Shaping a nanobody against UPF0102 protein COB46_09095

A methionine flanked by an aspartate and an arginine stood out on one strand of the target, offering a greasy side chain between opposite charges. The target was UPF0102 protein COB46_09095 from a Rhodospirillaceae bacterium, possibly just one domain of it, and the binder was a nanobody. All structures and binding effects described here came from a prediction model, with nothing measured at the bench.

Target sequence: MTVSGRAKTSTKKRAQQRGRWAEVLARTMLKLKGHKILAKNYKTKVGEIDIITRKNNVIGFVEVKARRSEREAAEAISQHQKSRIERTAEHFMVHQPEHQNCDMRFDVALVTGPVSIHILYDAWRP

Starting nanobody: EVQLVESGGGVVQPGGSLRLSCVASRIFLSRGLMAWYRQTPGNQRDWLATINRDMPLGYADSVKGRFTVSRDNAKNTVYLQMNSLRPEDTALYYCRDMLGRYWGQGTLVTVSS

Predicted starting complex, target first:
């Protein structure tokens, strides 16, 4: 009797673990760099943002990229994904009147290993 | 490059009105999230009003009911109508593209008794 069903889920579990771990590492690193976490997995009808932060008068809208290597992590975020993030950030700002005086910045957290993380501030401008 | 140019500032007596304009190049305001700010010497810029492609989104309490933000898509221009001006409204006024984080150079408004 084979147990082939268990083998089918192994790769999905590893990818899911990398994603959860990457988001935890990114939030931890952002906190260590002095950012306040305003939201995690902020979802709207138009899109989702992984992490929203504030440091001084800047709101950071952070996309977490979890890859197995830095070569894979160098892939650009598609224009479609950028547009969805931008519209979602606009919704956040509209519904957060206490933050209207803040700048908006779009960042990327590149996670390529257990302690290998780089925050790319101002990764694109619309 | 993107440029934002404010105009319409000047000297006015208390209670008077002015209309500021912000003309954009290299971007279309119909897609933009635009805001007006003002700054007095020695202080940070203060947010006043925000408008998206459809409608005004909000006003600072200090200007609610006196200032109105609007736009004219045909002229790629955003306006700030300022009524019932007070000496406290004296400042350098800026428009801003919020998503791209572009500032204009500002236009000076002086309200003097």
């Amino acid at each position: 009797m084979t147990v082939s069903g268990r083998a089918k889920t192994s790769t999905k579990k590893r990818a899911q673990q990398r994603g959860r771990w990457a988001e935890v590492l990114a939030r931890t690193m952002l906190k260590l760099k002095g950012h306040k976490i305003l939201a995690k997995n902020y979802k709207t009808k138009v899109g989702e943002i992984d992490i929203i932060t504030r440091k001084n008068n800047v709101i950071g809208f952070v996309e977490v990229k979890a890859r197995r290597s830095e070569r894979e992590a160098a892939e650009a975020i598609s224009q479609h994904q950028k547009s969805r993030i931008e519209r979602t950030a606009e919704h956040f700002m509209v519904h957060q009147p206490e933050h209207q005086n803040c700048d908006m910045r779009f960042d990327v957290a590149l996670v390529t290993g257990p302690v290998s993380i780089h925050i790319l501030y101002d990764a694109w401008r619309p | 490059e993107v440029q934002l140019v404010e105009s319409g500032g000047g000297v006015v007596q208390p209670g008077g009105s002015l209309r500021l304009s912000c003309v954009a190049s290299r971007i279309f305001l119909s897609r933009g999230l635009m805001a007006w700010y003002r700054q007095t010497p020695g202080n940070q810029r203060d947010w006043l009003a925000t408008i998206n492609r459809d409608m005004p989104l909000g006003y600072a309490d200090s200007v609610k009911g006196r200032f109105t933000v609007s736009r004219d898509n045909a002229k790629n221009t955003v306006y700030l109508q300022m009524n019932s001006l007070r000496p406290e409204d004296t400042a350098l006024y800026y428009c801003r593209d919020m998503l791209g984080r572009y500032w204009g150079q500002g236009t000076l408004v002086t309200v003097s008794s």

Numbering ran sequentially along each chain, without an antibody scheme. At the outset, the binder's Trp47 lay against the target's Gln100 and Asn101, its CDR2 reached a helix, and its CDR3 met the strand around Met104. Each trial edited the nanobody and was compared with the reference, the best design up to that point.

Trial 1. Leu99→Glu + Gly100→Leu + Arg101→Leu rewrote part of CDR3. Leu99 had rested on the target's Met104, Phe106 and Pro126, and Gly100 had grazed Arg125 and Pro126. Arg101 had hydrogen-bonded to the Met104 backbone and formed a salt bridge with Asp122, close to the like-charged Arg125. Predicted affinity fell sharply, and no reliable pose emerged. Placing a carboxylate on a hydrophobic patch may have contributed.

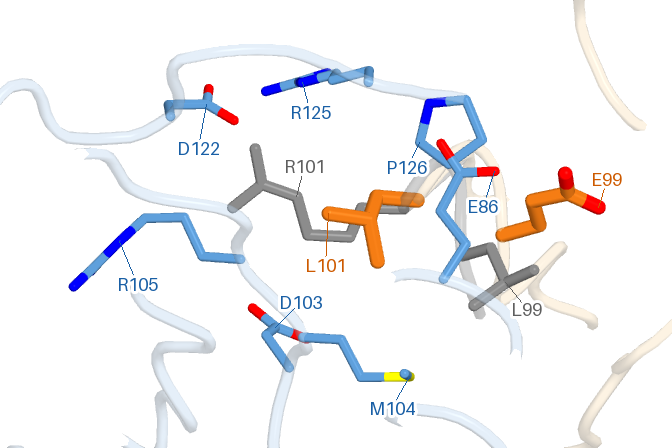
Arg101→Leu and Leu99→Glu laid onto the earlier pose near Met104, Asp122 and Pro126, with old side chains gray, new ones orange and target residues blue. Here and below, any dashes link polar atoms that lie close in one sampled model; the description keeps to bonds found in a majority of the models.

Trial 2. Leu33→Lys + Leu99→Trp + Arg101→Asn combined the same two CDR3 contact residues with CDR1's Leu33, which had brushed the target's Glu90. The variant ranked lower, and its placement was uncertain. Tryptophan was perhaps too bulky for the leucine's spot.

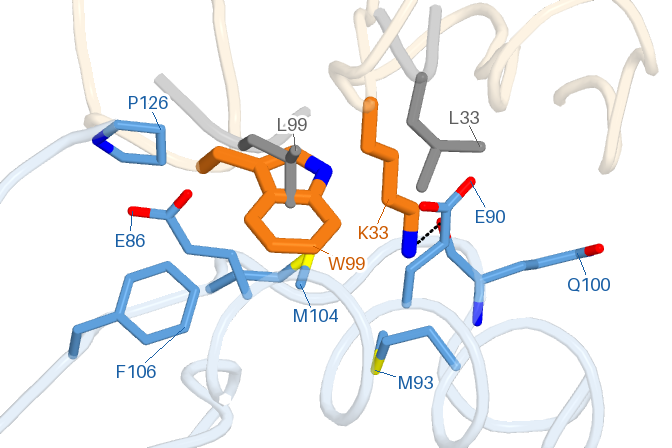
Leu99→Trp and Leu33→Lys near the target's Glu90, Met104 and Phe106.

Trial 3. Asn52→Gly + Gly100→Ala + Arg101→Ile changed a CDR2 residue with no lasting contact, the glycine beside the target's Arg125, and the arginine paired with Asp122. The combination was predicted to be harmful and gave no dependable pose. Isoleucine could not have formed arginine's polar bonds, though the cause remained open.

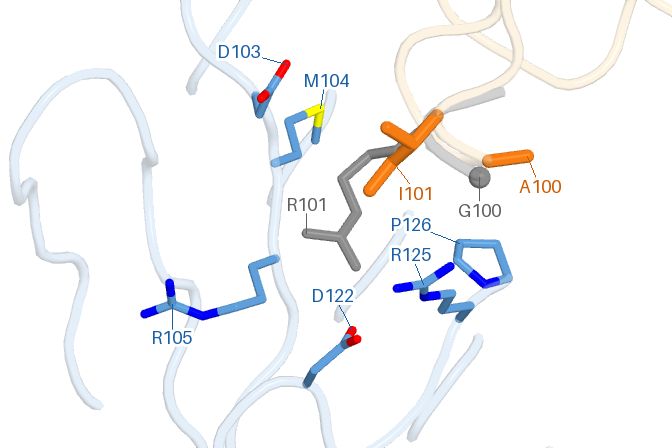
Arg101→Ile and Gly100→Ala near the target's Met104, Asp122 and Arg125.

Trial 4. In Leu33→Tyr + Asn52→Ile + Leu57→Thr, only Leu57 had been well seated, on the target's Val94; Leu33 had skimmed Glu90 and Asn52 had lacked a partner. The modelled interface improved, making this the reference. Tyr33 packed against Met93 and Met104, and Ile52 took over Val94 as Thr57 drew back. The binder's Gly100 backbone also hydrogen-bonded to Arg125. Broader coverage of nonpolar surface plausibly explained the gain.

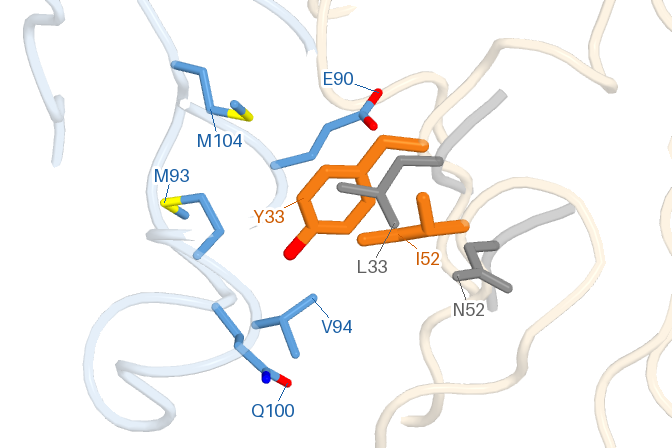
Leu33→Tyr and Asn52→Ile near the target's Met93, Val94 and Met104.

Trial 5. Leu99→Asn + Arg101→Gly replaced the leucine on the target's Met104, Phe106 and Pro126, and the arginine touching Asp103, Met104 and Asp122. Predicted affinity fell. Asn99 retained only Pro126 and Gly101 had no steady partner, while Tyr33 added contacts with Cys102 and Asp103. A polar amide was probably a poor substitute for leucine here, although the edits were not tested separately.

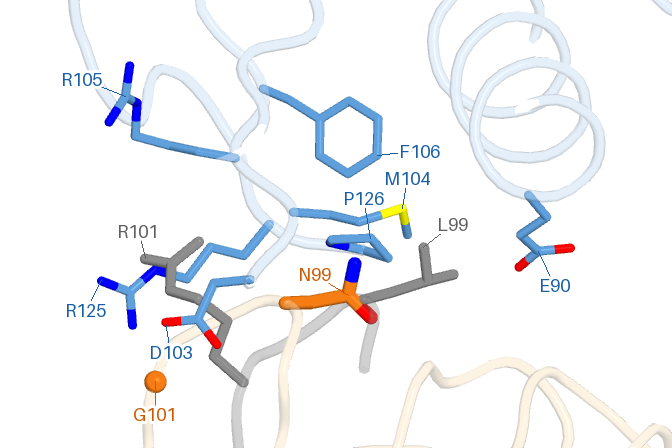
Leu99→Asn and Arg101→Gly near the target's Met104, Phe106 and Pro126.

Trial 6. Tyr33→Ser + Gly100→Glu + Arg101→Gln altered the ring on the target's Met93 and Met104, the glycine bonded to Arg125, and the arginine paired with Asp122. This design ranked far lower and could not be placed with confidence. Losing nonpolar packing and a charge pair together may have been too much.

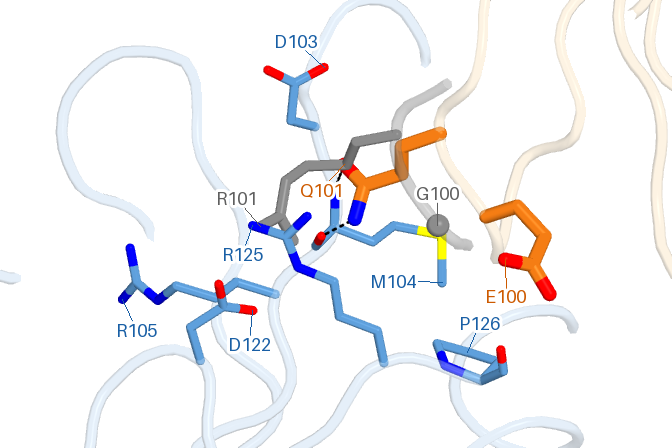
Arg101→Gln and Gly100→Glu near the target's Asp103, Asp122 and Arg125.

Trial 7. Arg31→Asn + Met98→Asp involved light contacts, Arg31 with the target's Glu90 and Met98 with Cys102 and Met104. Predicted affinity dropped steeply, with no trustworthy pose. Such faint contacts hardly explained it, though both edits made the binder more negative near the acidic Glu90 and Asp103.

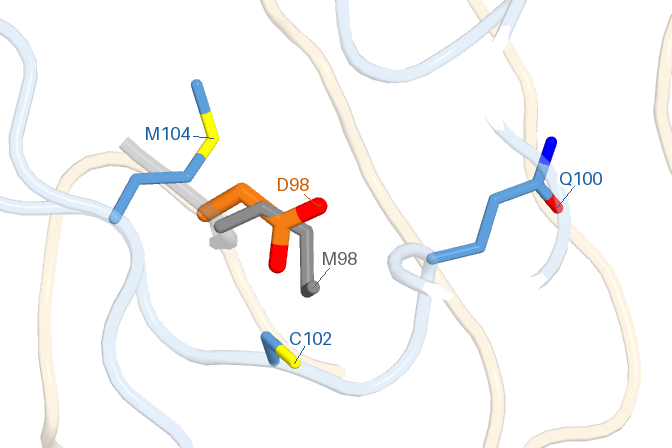
Met98→Asp laid onto the earlier pose near the target's Gln100, Cys102 and Met104.

Trial 8. Thr57→Lys + Arg101→Glu + Tyr102→Gln reversed the charge facing the target's Asp103 and Asp122, and changed residues that had grazed Val94 and Arg125, respectively. The set was predicted to be very harmful, leaving the pose unresolved. Repulsion between Glu101 and those aspartates was a plausible factor.

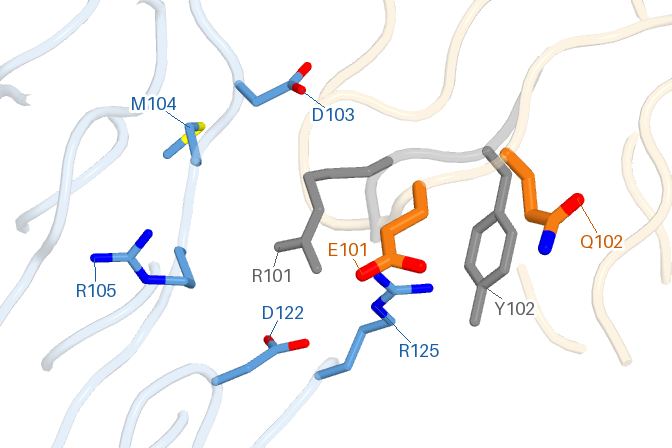
Arg101→Glu and Tyr102→Gln laid onto the earlier pose near the target's Asp103, Asp122 and Arg125.

Trial 9. Tyr33→His + Ile52→Leu + Tyr102→His exchanged residues that had lain on the target's Met93 and Met104, on Val94, and loosely beside Arg125. The modelled interface deteriorated. Yet both histidines kept the tyrosines' partners, and Leu52 held Val94 while adding Glu90. The contacts did not account for the decline.

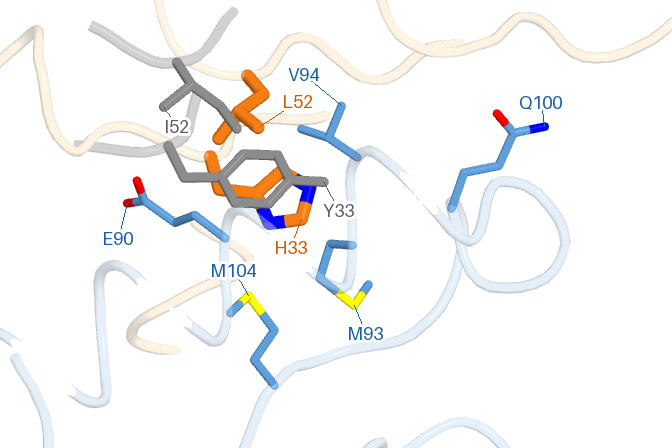
Tyr33→His and Ile52→Leu near the target's Glu90, Met93 and Val94.

Trial 10. Tyr33→Phe + Ile52→Val + Met98→Phe trimmed the residues on the target's Met93, Met104 and Val94, and put a ring where methionine had brushed Cys102 and Met104. The result ranked much lower, without a credible pose. A rigid ring at 98 might have crowded the interface, but any of these edits could have mattered.

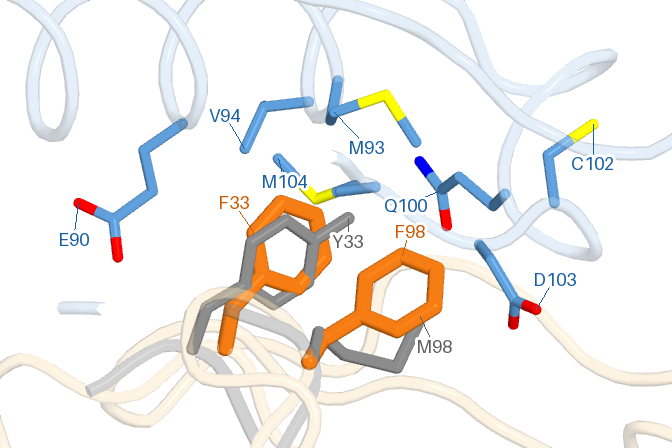
Tyr33→Phe and Met98→Phe near the target's Met93, Cys102 and Met104.

Trial 11. Tyr33→Val + Ile52→Arg + Thr57→Val changed the residue on the target's Met93 and Met104 and the pair touching Val94. Predicted affinity went down. Val33 merely grazed Glu90, Val57 lost contact, and Arg52 left Val94 for a salt bridge with Glu90. The binder's Met55 moved onto Val94 and its Arg101 onto Arg105, but the new contacts apparently did not repay the lost packing.

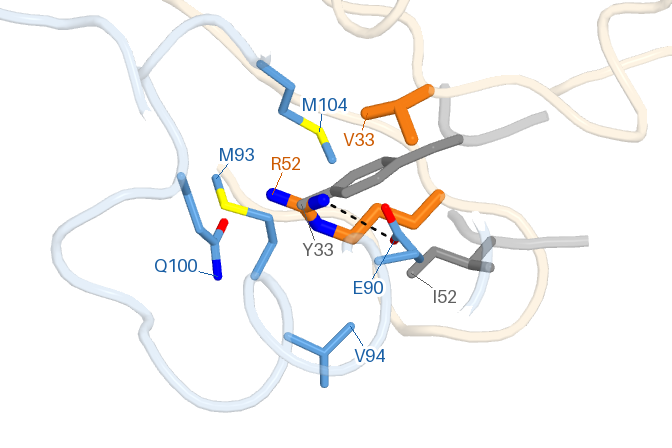
Ile52→Arg and Tyr33→Val near the target's Glu90, Met93 and Val94.

Trial 12. Tyr33→Glu + Gly100→Thr replaced the ring on the target's Met93 and Met104 and the glycine whose backbone bonded to Arg125. The pair was predicted to be strongly harmful, and no convincing pose was found. An acid would likely have been uncomfortable between the methionines and Glu90.

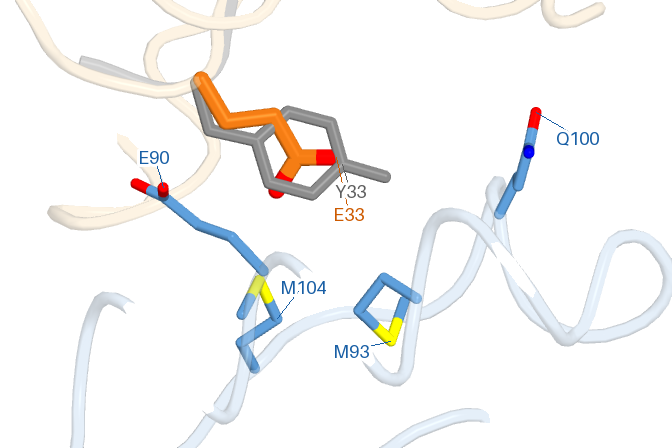
Tyr33→Glu laid onto the earlier pose near the target's Glu90, Met93 and Met104.

Trial 13. Arg96→Ile + Leu99→Ile changed the salt-bridge partner of the target's Asp103 and the leucine on Met104, Phe106 and Pro126. The variant ranked lower. Ile96 only brushed Asp103, and Ile99 traded Phe106 for Arg125. Tyr33 left Met93 and hydrogen-bonded to Glu90, Ile52 came off Val94, and Gly100 lost its backbone bond. These distant shifts suggested that the edited pair had helped set the binder's position.

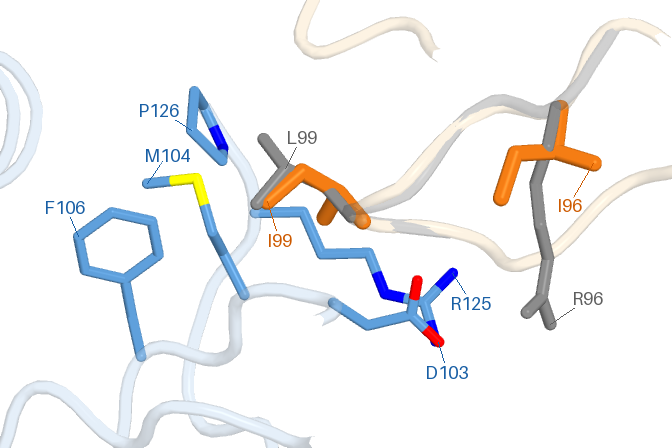
Leu99→Ile and Arg96→Ile near the target's Asp103, Met104 and Phe106, with the old binder laid onto the new pose.

Trial 14. Gly32→Lys + Pro56→Ile altered a CDR1 glycine that had skimmed the target's Glu90 and a CDR2 proline with no stable contact. Predicted affinity rose, and both edits entered the reference. Ile56 settled on Val94, while Lys32 found no steady partner. The framework's Tyr37 and Trp47 gained hydrogen bonds with the target's Gln100 and Asn101, although Gly100 and Arg101 lost theirs to Arg125 and Met104. Extra hydrophobic cover on Val94 was a likely contributor.

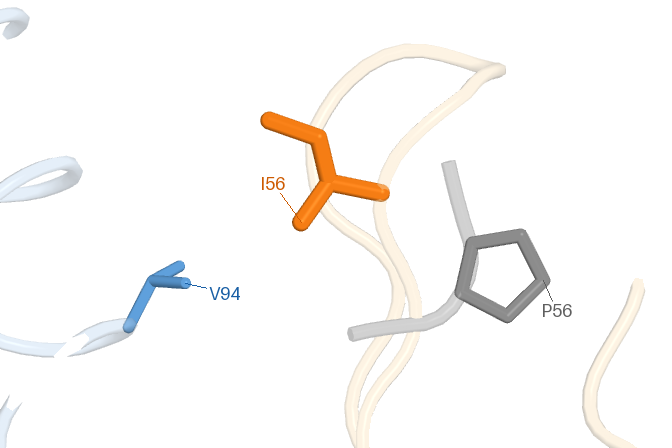
Pro56→Ile beside the target's Val94.

Trial 15. Met55→Gly + Gly100→Arg changed a methionine without a steady partner and a glycine lightly touching the target's Arg125 and Pro126. The design ranked higher and became the reference. Gly55 made no lasting contact and Arg100 only grazed Pro126. Elsewhere, Ile52 reached His91, Arg53 packed on Glu90 and bonded to it through its backbone, and Arg101 lost the Asp122 salt bridge. The benefit seemed indirect, perhaps because glycine let CDR2 settle against the helix.

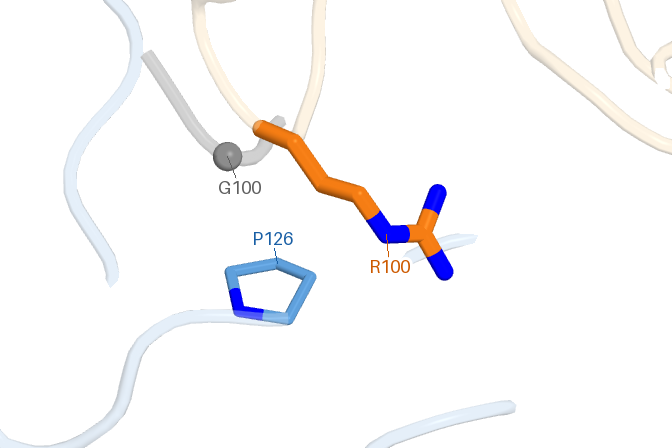
Gly100→Arg beside the target's Pro126.

Trial 16. Ile52→Val + Arg96→Thr + Arg100→Gly shortened residues that had covered the target's Glu90, His91 and Val94, paired with Asp103, and brushed Pro126. The modelled interface deteriorated badly. Val52 lost His91, and Thr96 and Gly100 had no steady partners. The binder's Asp54 lost a salt bridge to Arg87, Ile56 left Val94, and Arg101 lost a regained bond to Met104. New contacts from Trp47, Thr50 and Met98 apparently could not offset this loosening of both helix and strand.

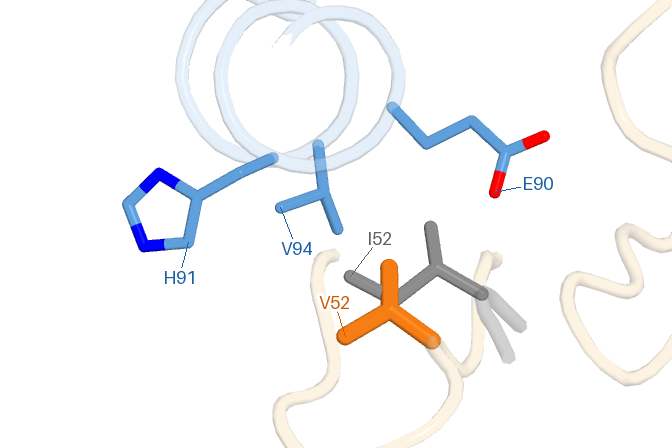
Ile52→Val near the target's Glu90, His91 and Val94.

Trial 17. Tyr33→Lys + Gly58→Arg + Arg101→Asn replaced residues that had packed on the target's Glu90, Met93 and Met104, grazed Val94, and bonded to the Met104 backbone. Predicted affinity fell a long way. Lys33 kept only Glu90, Arg58 lay on Val94 and bonded to His95, and Asn101 touched Asp103. Arg100 gained a hold on Pro126, but Arg53 released Glu90. The long new side chains may have disturbed CDR2's fit.

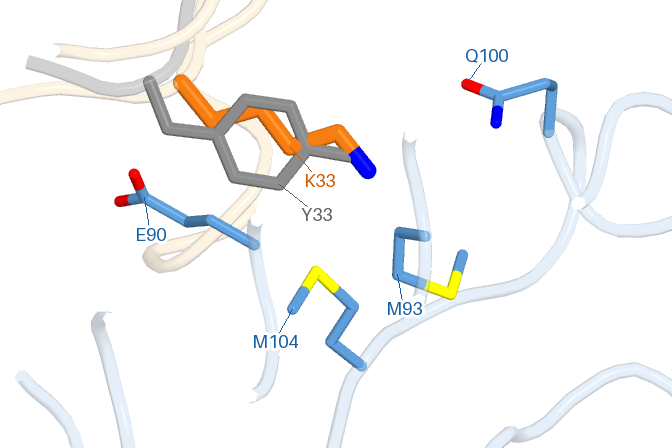
Tyr33→Lys near the target's Glu90, Met93 and Met104.

Trial 18. Arg31→Leu + Tyr33→Ala + Arg101→Gly changed an arginine with no steady contact, the ring on the target's Glu90, Met93 and Met104, and the arginine bonded to the Met104 backbone. The combination was predicted to be helpful and became the reference. Ala33 touched only Glu90, neither Leu31 nor Gly101 had a stable partner, and Leu99 left Phe106. However, Lys32 formed a salt bridge with Glu86, and Tyr37 and Trp47 gained contacts with the target's Gln100. Less bulk perhaps let the binder reseat, which the earlier edits may have made possible.

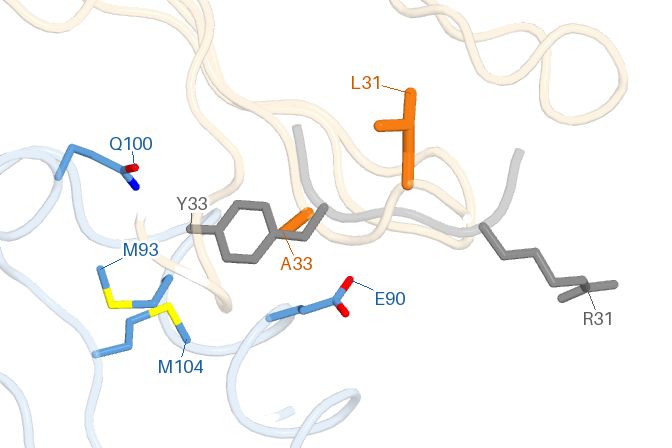
Tyr33→Ala and Arg31→Leu near the target's Glu90, Met93 and Met104.

Trial 19. Ile52→Arg + Arg96→Gln + Arg100→Ala altered the isoleucine on the target's Glu90, His91 and Val94, the arginine bonded to Asp103 and the Cys102 backbone, and the one grazing Pro126. The variant ranked far lower, with no reliable pose. Giving up both helix packing and the Asp103 salt bridge was the probable cost.

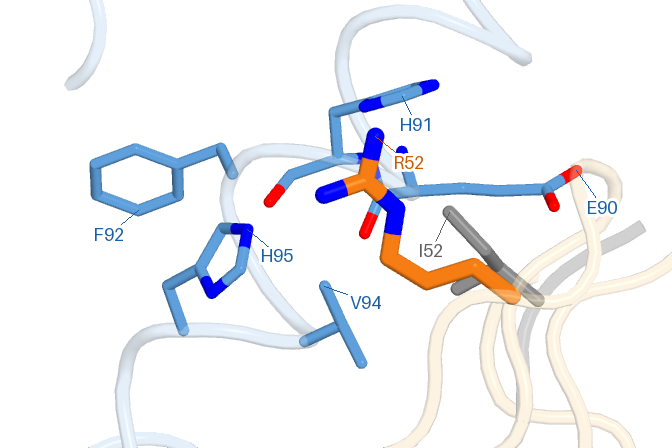
Ile52→Arg laid onto the earlier pose near the target's Glu90, His91 and Val94.

The best design overall came from trial 18 and accumulated the edits of trials 4, 14, 15 and 18. It ranked far above the start, with a confidently predicted interface.

Final nanobody: EVQLVESGGGVVQPGGSLRLSCVASRIFLSLKAMAWYRQTPGNQRDWLATIIRDGITGYADSVKGRFTVSRDNAKNTVYLQMNSLRPEDTALYYCRDMLRGYWGQGTLVTVSS

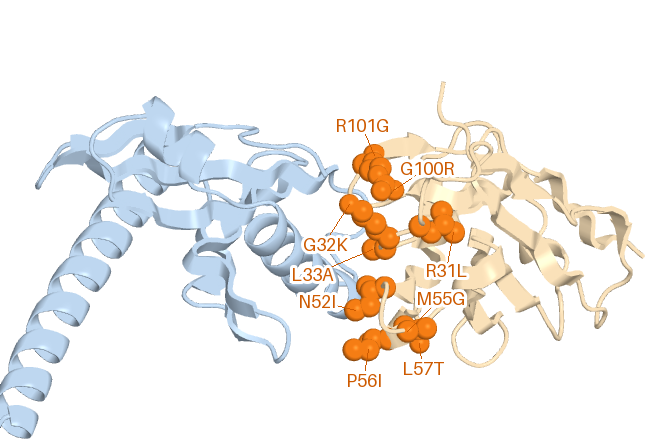
The whole final complex, with the target pale blue, the binder pale orange and side chains that differ from the start shown as orange spheres.

On the target's helix, the predictions favored hydrophobic cover for Val94, supplied by Ile52 and Ile56 alongside Thr50. Around it they favored polar partners: the binder's Lys32 for Glu86, Arg53 for Glu90 and Asp54 for His91. The framework's Tyr37 and Trp47 offered aromatic packing and hydrogen bonds to the loop at the target's Gln100.

On the strand, they favored an arginine at binder position 96 for Asp103 and a leucine at 99 for Met104 and nearby Pro126. Every variant replacing either residue, or Ile52, ranked lower, though always with other edits present. Tyr33 and Arg101 could give way to alanine and glycine once the other contacts were in place. The designs to avoid, by these predictions, were those that put acids at 33 or in CDR3, or traded the hydrophobic side chain at 52 for a charged one.